# Fitting a minibinder to a PadR domain

How do you cover a greasy patch of protein without stranding the charges around its rim? That is the problem posed by our target, a transcription regulator PadR N-terminal domain-containing protein from unclassified Candidatus Micrarchaeota. Its site mixes aromatic and aliphatic side chains, which prefer burial, with lysines, arginines and glutamates, which need water or a polar partner.

The target sequence: MVNSVAAKKGCCPKKHGAKFLSLFLIWRLARSPMHAYALMGEIRELAISPCKPSTIYVILDALEKRGLIRGRLRMHGKRARKTYATTSEGKALFKKIKKDKIKGLIREFIGALL

The starting minibinder, 69 residues in three helices: QEEDDEEGEEIKEIMLKIINQALDTGSEEAIEEGLVSVIKLIRKSKFNSKKLRKMKKFARIILEMFEDD

Structure prediction before any mutation:
Amino acid sequence: MVNSVAAKKGCCPKKHGAKFLSLFLIWRLARSPMHAYALMGEIRELAISPCKPSTIYVILDALEKRGLIRGRLRMHGKRARKTYATTSEGKALFKKIKKDKIKGLIREFIGALL
Amino acid sequence: QEEDDEEGEEIKEIMLKIINQALDTGSEEAIEEGLVSVIKLIRKSKFNSKKLRKMKKFARIILEMFEDD
Repeated sequence: MVNSVAAKKGCCPKKHGAKFLSLFLIWRLARSPMHAYALMGEIRELAISPCKPSTIYVILDALEKRGLIRGRLRMHGKRARKTYATTSEGKALFKKIKKDKIKGLIREFIGALL
Repeated sequence: QEEDDEEGEEIKEIMLKIINQALDTGSEEAIEEGLVSVIKLIRKSKFNSKKLRKMKKFARIILEMFEDD
């Protein structure tokens, strides 16, 4: 049974933002591990989602529970930070979505806007 | 500047709708309608360059995410 990551009330007025953010996180954390604080900075800078930071943590927790990303506590100086990375399962899911027939249409549209 | 933020967010919401419909294996017809709507919004609005820059950053990330090997 395939369920989308649920949209969150509040700063995400429509569920579309939460689904895109989930996909972005899987892709981004496959490129390099990151701790949540740095991810929130990147998300805010790119204007990907107006969601509260707490919404981002809920999404990260949901992705981890599904086995799509994995978090590990690491010491950074005197503070423990949870660093996330996309799992093999998460990479496979992203690749499967990327093979959908509509990905080319989205790419063409975005390219035309540039 | 407040008006520019509203227009930019509206266009971004439409783009996110198109992307999410694609992820849910939605119909190509719905995606096409969304794309036409975004183009019409761009043509009707008097774009502020700040908002256009934000949209370009977002578009580039989308292209990177869906780049073929």

Every structure and outcome here is computed, not measured. In each round, a script makes one or more replacements in the working design, the best binder so far.

## Round 1

Set against the starting design, the variant with p.Leu35Tyr, p.Met65His and p.Asp68Thr is predicted to bind more weakly. Binder Met65 originally nestles against target Phe20, Leu23, Phe24, Trp27 and Phe94, a cluster that probably suits polar histidine poorly. The variant cannot be placed reliably, however, so the other replacements may share the blame. The starting design stays.

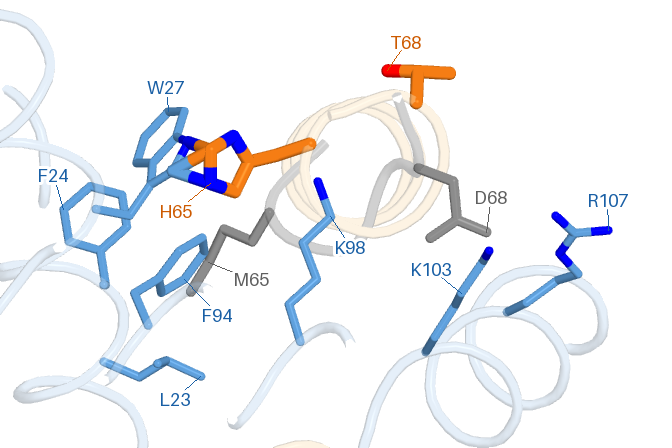
The p.Met65His and p.Asp68Thr replacements near target Trp27, Phe94 and Lys98, with old side chains gray, new ones orange and target residues blue. Dashes in these pictures mark polar contacts in a single prediction; the text goes by what most predictions agree on, which may be fewer bonds.

## Round 2

Once p.Ile39Asp and p.Phe58Asn are introduced, predicted binding persists about unaltered. Binder position 39 lets go of target Phe109. In a shifted pose, position 58 trades target Phe20 and Ile48 for Leu46, Phe109 and Leu113, hydrogen bonding to the Leu46 backbone. The gains may offset the losses, and neither replacement is kept.

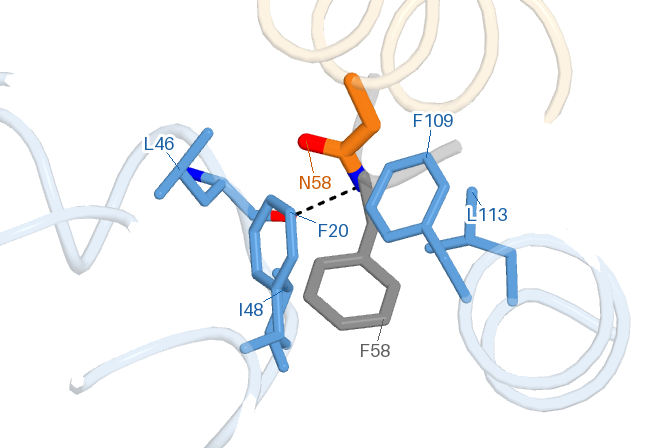
The p.Phe58Asn replacement among target Phe20, Leu46, Ile48 and Phe109.

## Round 3

Calculations indicate that p.Glu64Ala with p.Glu67Ile is roughly neutral toward complex formation. On helix 3, binder Ala64 still touches target Trp27 but forfeits the salt bridge to Arg31. Binder Ile67 finds target Lys103, Ile106 and Arg107, perhaps compensating. The working design is unchanged.

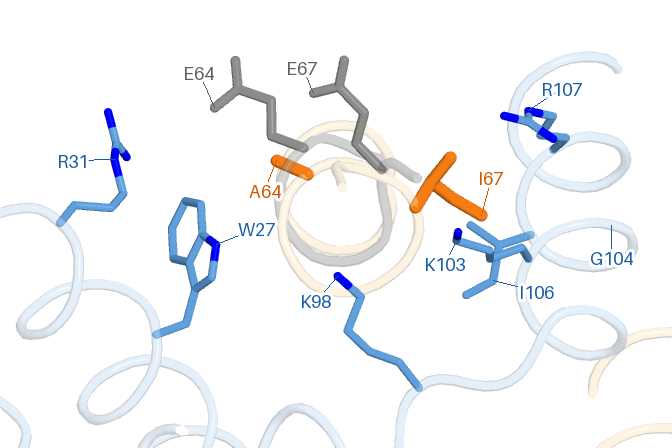
The p.Glu64Ala and p.Glu67Ile replacements with target Trp27, Arg31 and Ile106.

## Round 4

The pair p.Lys12Val and p.Leu35Thr outperforms the working design in predicted binding. Binder Val12, on helix 1, keeps only target Ala47 of the lysine's partners, Ala47 and Ile48. Binder Thr35, on helix 2, still meets target Phe109. Removing a charge beside a nonpolar loop may help, as may a new contact between binder Phe66 and target Phe94. Both replacements carry forward.

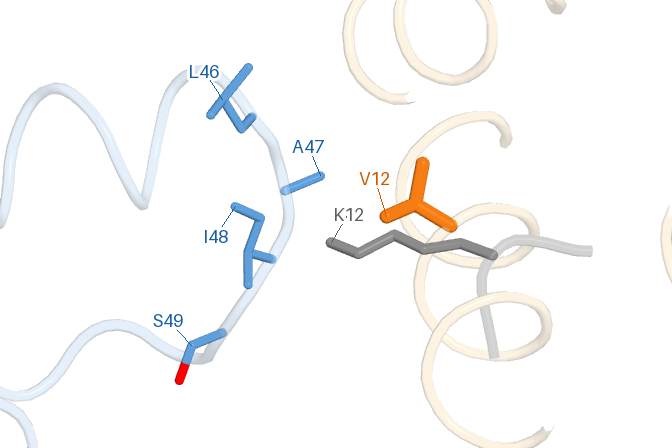
The p.Lys12Val replacement beside target Ala47 and Ile48.

## Round 5

If p.Asn20Met, p.Ala22Ile and p.Ile62Leu are engineered in, the target is expected to find the binder a tighter partner. Binder position 20 exchanges hydrogen bonds to the target backbone for packing against target His16, Lys19 and Phe20. Binder Ile22 newly reaches target Leu105, while Leu62 retains target Phe20 but loses Ile110. The pose shifts, and broader nonpolar coverage by helix 1 plausibly contributes. All three are kept.

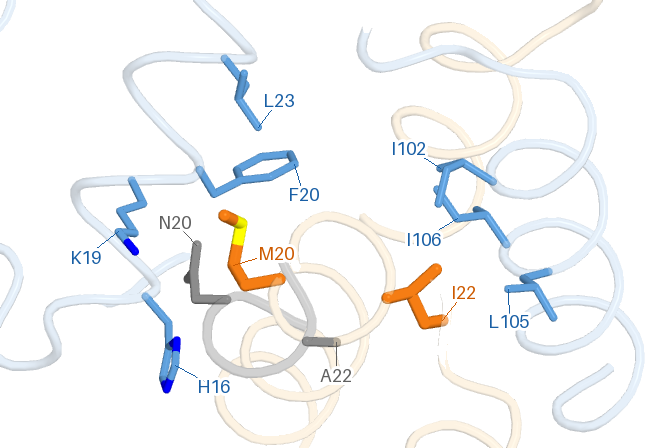
The p.Asn20Met and p.Ala22Ile replacements with target His16, Lys19, Phe20 and Leu105.

## Round 6

Versus the working design, the variant with p.Glu9Leu and p.Ile19Glu is predicted to bind far more weakly. Binder position 19 abandons target Ile106 and Phe109 for His16, Gly17 and Phe20 as the pose moves, while binder Leu9 finds no lasting partner. The cost of burying a carboxylate is a likely cause. Both are dropped.

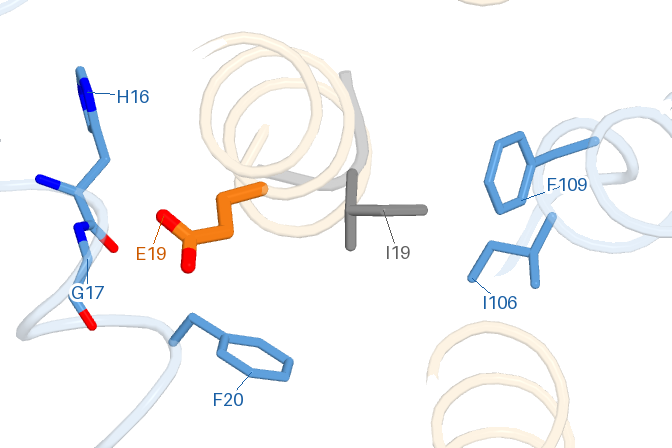
The p.Ile19Glu replacement with target His16, Phe20, Ile106 and Phe109.

## Round 7

Once p.Leu16Ile and p.Gln21Ile enter helix 1, the modelled interaction strengthens. Binder Ile16 holds target His16 and Phe20 but not Ile48, and position 21 stays off the interface. Elsewhere, binder Ile61 gains target Trp27. The local contacts do not explain the improvement, but both replacements join the working design.

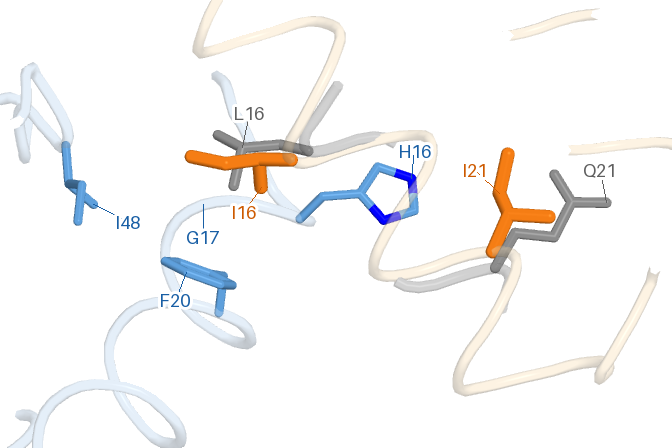
The p.Leu16Ile and p.Gln21Ile replacements with target His16, Phe20 and Ile48.

## Round 8

Calculations indicate that p.Leu23Asn with p.Phe58Leu strongly disfavors complex formation. Beforehand, binder Leu23 only grazes a nonpolar target patch including Ile97 and Ile102, and binder Phe58 rests on target Phe20 and Ile48. No dependable pose emerges afterward. Lost hydrophobic surface could matter, though round 2 shows that the ring is not always essential. Neither is kept.

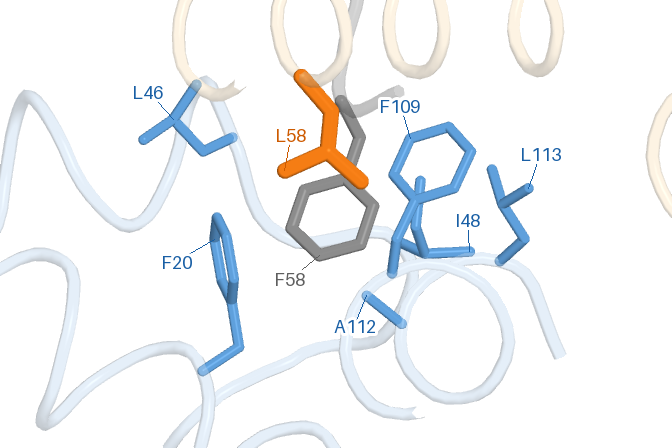
The p.Phe58Leu replacement near target Phe20 and Ile48.

## Round 9

The pair p.Val12Ile and p.Ile19Thr falls far short of the working design in predicted binding. Binder Ile12 preserves the contact with target Ala47. Binder Thr19 merely brushes target Phe109, where isoleucine engaged Phe20, Ile106 and Phe109. Together with round 6, this suggests that position 19 needs nonpolar bulk. The pair is discarded.

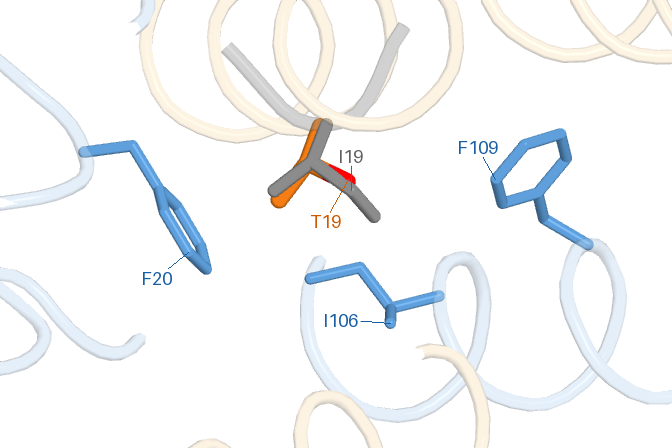
The p.Ile19Thr replacement facing target Phe20, Ile106 and Phe109.

## Round 10

If p.Glu67Val is built in, the binder becomes a tighter predicted partner. Late in helix 3, the glutamate's backbone hydrogen bond to target Lys98 gives way to valine packing against target Ile106. Binder Asp68 and Asp69 lose salt bridges, so nonpolar contact seems worth more here. This replacement earns the credit alone and is kept.

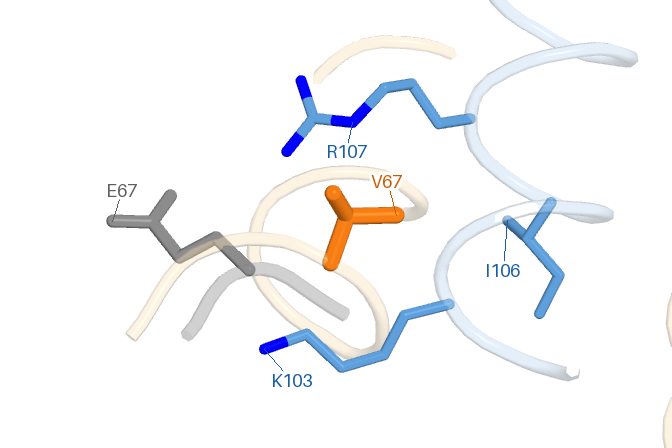
The p.Glu67Val replacement beside target Lys103, Ile106 and Arg107.

## Round 11

Compared with the working design, the variant with p.Lys17Asp and p.Leu63Glu has much weaker computed binding. Binder position 17 loses target His16, and the pose shifts. Binder Glu63 still lies against target Ile110, putting a charge where leucine presumably fitted better. Both are rejected.

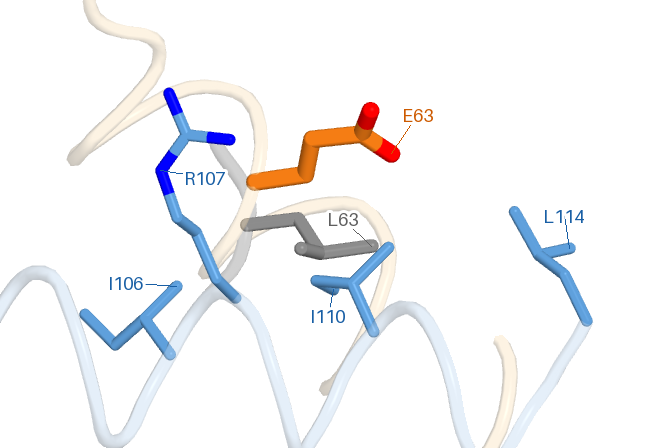
The p.Leu63Glu replacement near target Ile110 and Leu114.

## Round 12

Once p.Asp5Tyr, p.Glu64Gln and p.Phe66Tyr are introduced, the predicted interaction weakens sharply, leaving no trustworthy pose. Binder Phe66 had been surrounded by target Phe20, Leu23, Phe94, Ile97 and Ile106, where a hydroxyl might lack a partner. Binder Gln64 also lacks the charge that paired with target Arg31, whereas position 5 had no stable contact to lose. None is retained.

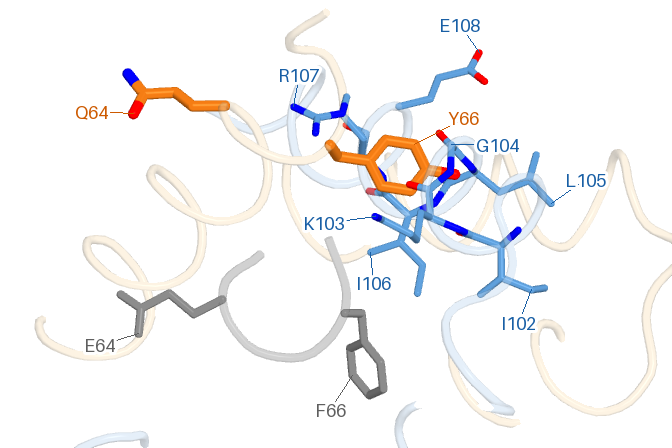
The p.Phe66Tyr and p.Glu64Gln replacements, overlaid on the earlier pose, with target Ile102, Ile106 and Arg107.

## Round 13

Calculations indicate that p.Lys57Arg with p.Glu64Asp disfavors complex formation. Both charges survive, yet both salt bridges vanish: binder Arg57 only skims target Glu45, and the shorter Asp64 touches target Trp27 without pairing with Arg31. Reach and geometry appear to matter alongside charge. The working design stands.

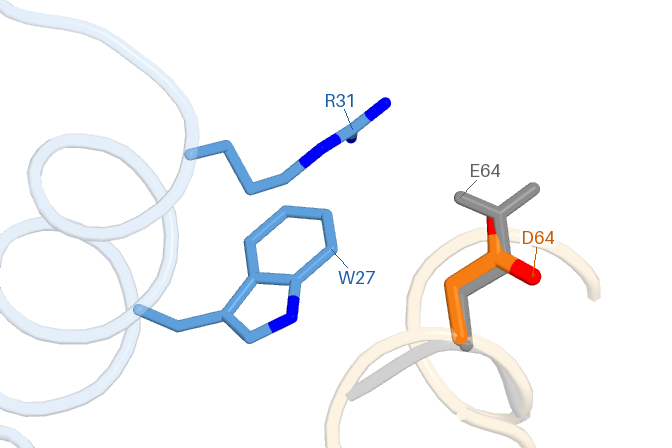
The p.Glu64Asp replacement beside target Trp27 and Arg31.

## Round 14

The pair p.Ile39Trp and p.Met65Phe greatly underperforms the working design in predicted binding. Binder Ile39 had lightly touched target Leu113, while flexible Met65 fitted the target's aromatic cluster. Bulky, rigid rings may crowd either spot, though without a reliable pose this is conjecture. Both are dropped.

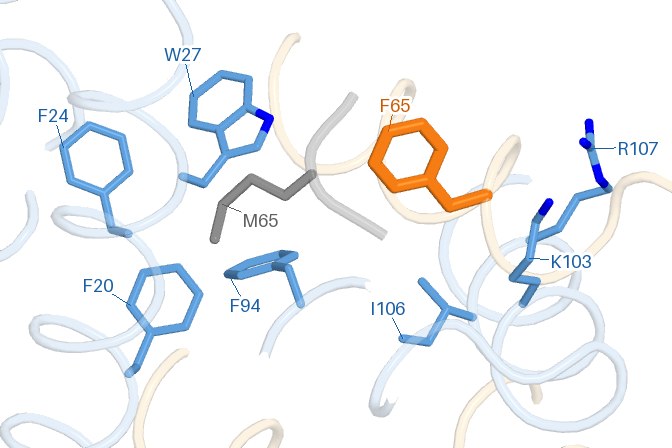
The p.Met65Phe replacement, overlaid on the earlier pose, with target Phe20, Phe24, Trp27 and Phe94.

## Round 15

If p.Asp68Asn is engineered into its tail, the binder is expected to be a far looser partner. The backbone hydrogen bond to target Lys98 persists, while distant binder Glu9 and Val12 lose contacts with the target loop around Ile48. Weaker attraction to target lysines is possible, but local contacts leave the drop unexplained. The aspartate stays.

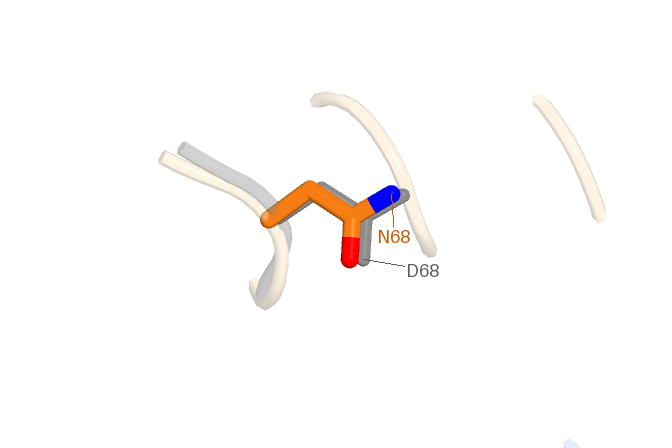
The p.Asp68Asn replacement, with no target residue close enough to draw.

## Round 16

Against the working design, the variant with p.Asp24Glu and p.Ile61Asn is predicted to bind far more weakly. Binder Asp24 had formed a salt bridge with target Lys19, and binder Ile61 had covered target Phe24, Trp27 and Leu46. With no credible pose, either change could be responsible. Neither is kept.

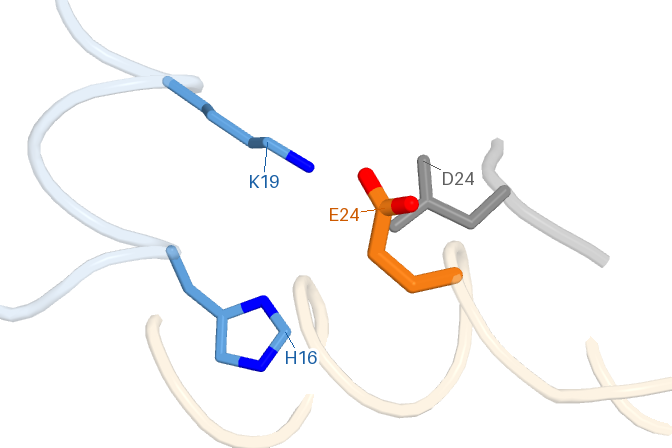
The p.Asp24Glu replacement, overlaid on the earlier pose, near target His16 and Lys19.

## Round 17

Once p.Ile61Asn is introduced alone, the modelled interaction weakens drastically, again without a dependable pose. An amide probably cannot stand in for isoleucine against target Phe24, Trp27 and Leu46. This could account for round 16, leaving the effect of p.Asp24Glu unknown. The isoleucine stays.

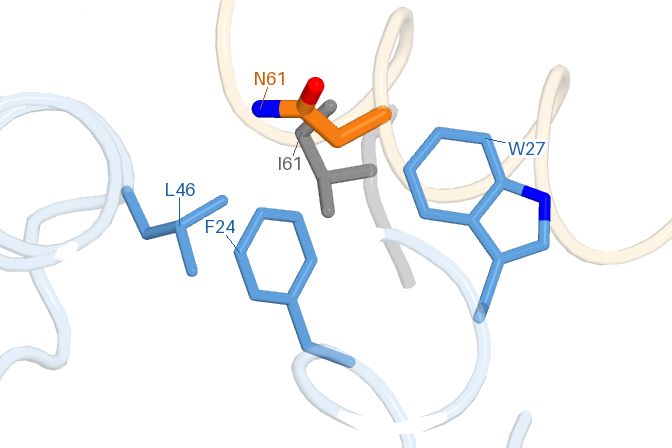
The p.Ile61Asn replacement facing target Phe24, Trp27 and Leu46.

## What this target wants

The best design comes from round 10 and carries p.Lys12Val, p.Leu16Ile, p.Asn20Met, p.Gln21Ile, p.Ala22Ile, p.Leu35Thr, p.Ile62Leu and p.Glu67Val. Its interface is confidently modelled, and its predicted binding is far better than the starting design's.

Its sequence: QEEDDEEGEEIVEIMIKIIMIILDTGSEEAIEEGTVSVIKLIRKSKFNSKKLRKMKKFARILLEMFVDD

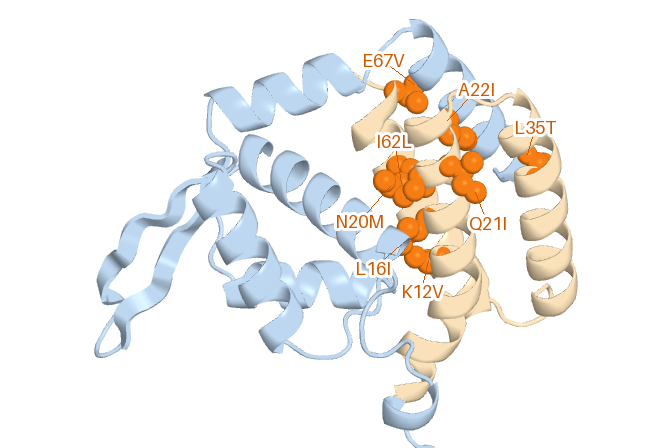
The final complex, with the target pale blue, the binder pale orange and side chains that differ from the start as orange spheres.

The predictions favor a broad nonpolar face built mainly from helices 1 and 3. Binder Ile61, Met65 and Phe66 cover the target's aromatic cluster, with the clearest evidence for Ile61. Aliphatic binder residues at 19, 22, 63 and 67 suit the target stretch from Leu105 to Ile110, while binder Ile16 and Met20 cover target His16 and Phe20.

At the rim, the predictions favor keeping binder Asp68 and, less certainly, Lys57 and Glu64, which reach target Glu45 and Arg31. They argue against polar groups in the greasy center, extra bulk in occupied pockets, and assuming that a conservative replacement is harmless.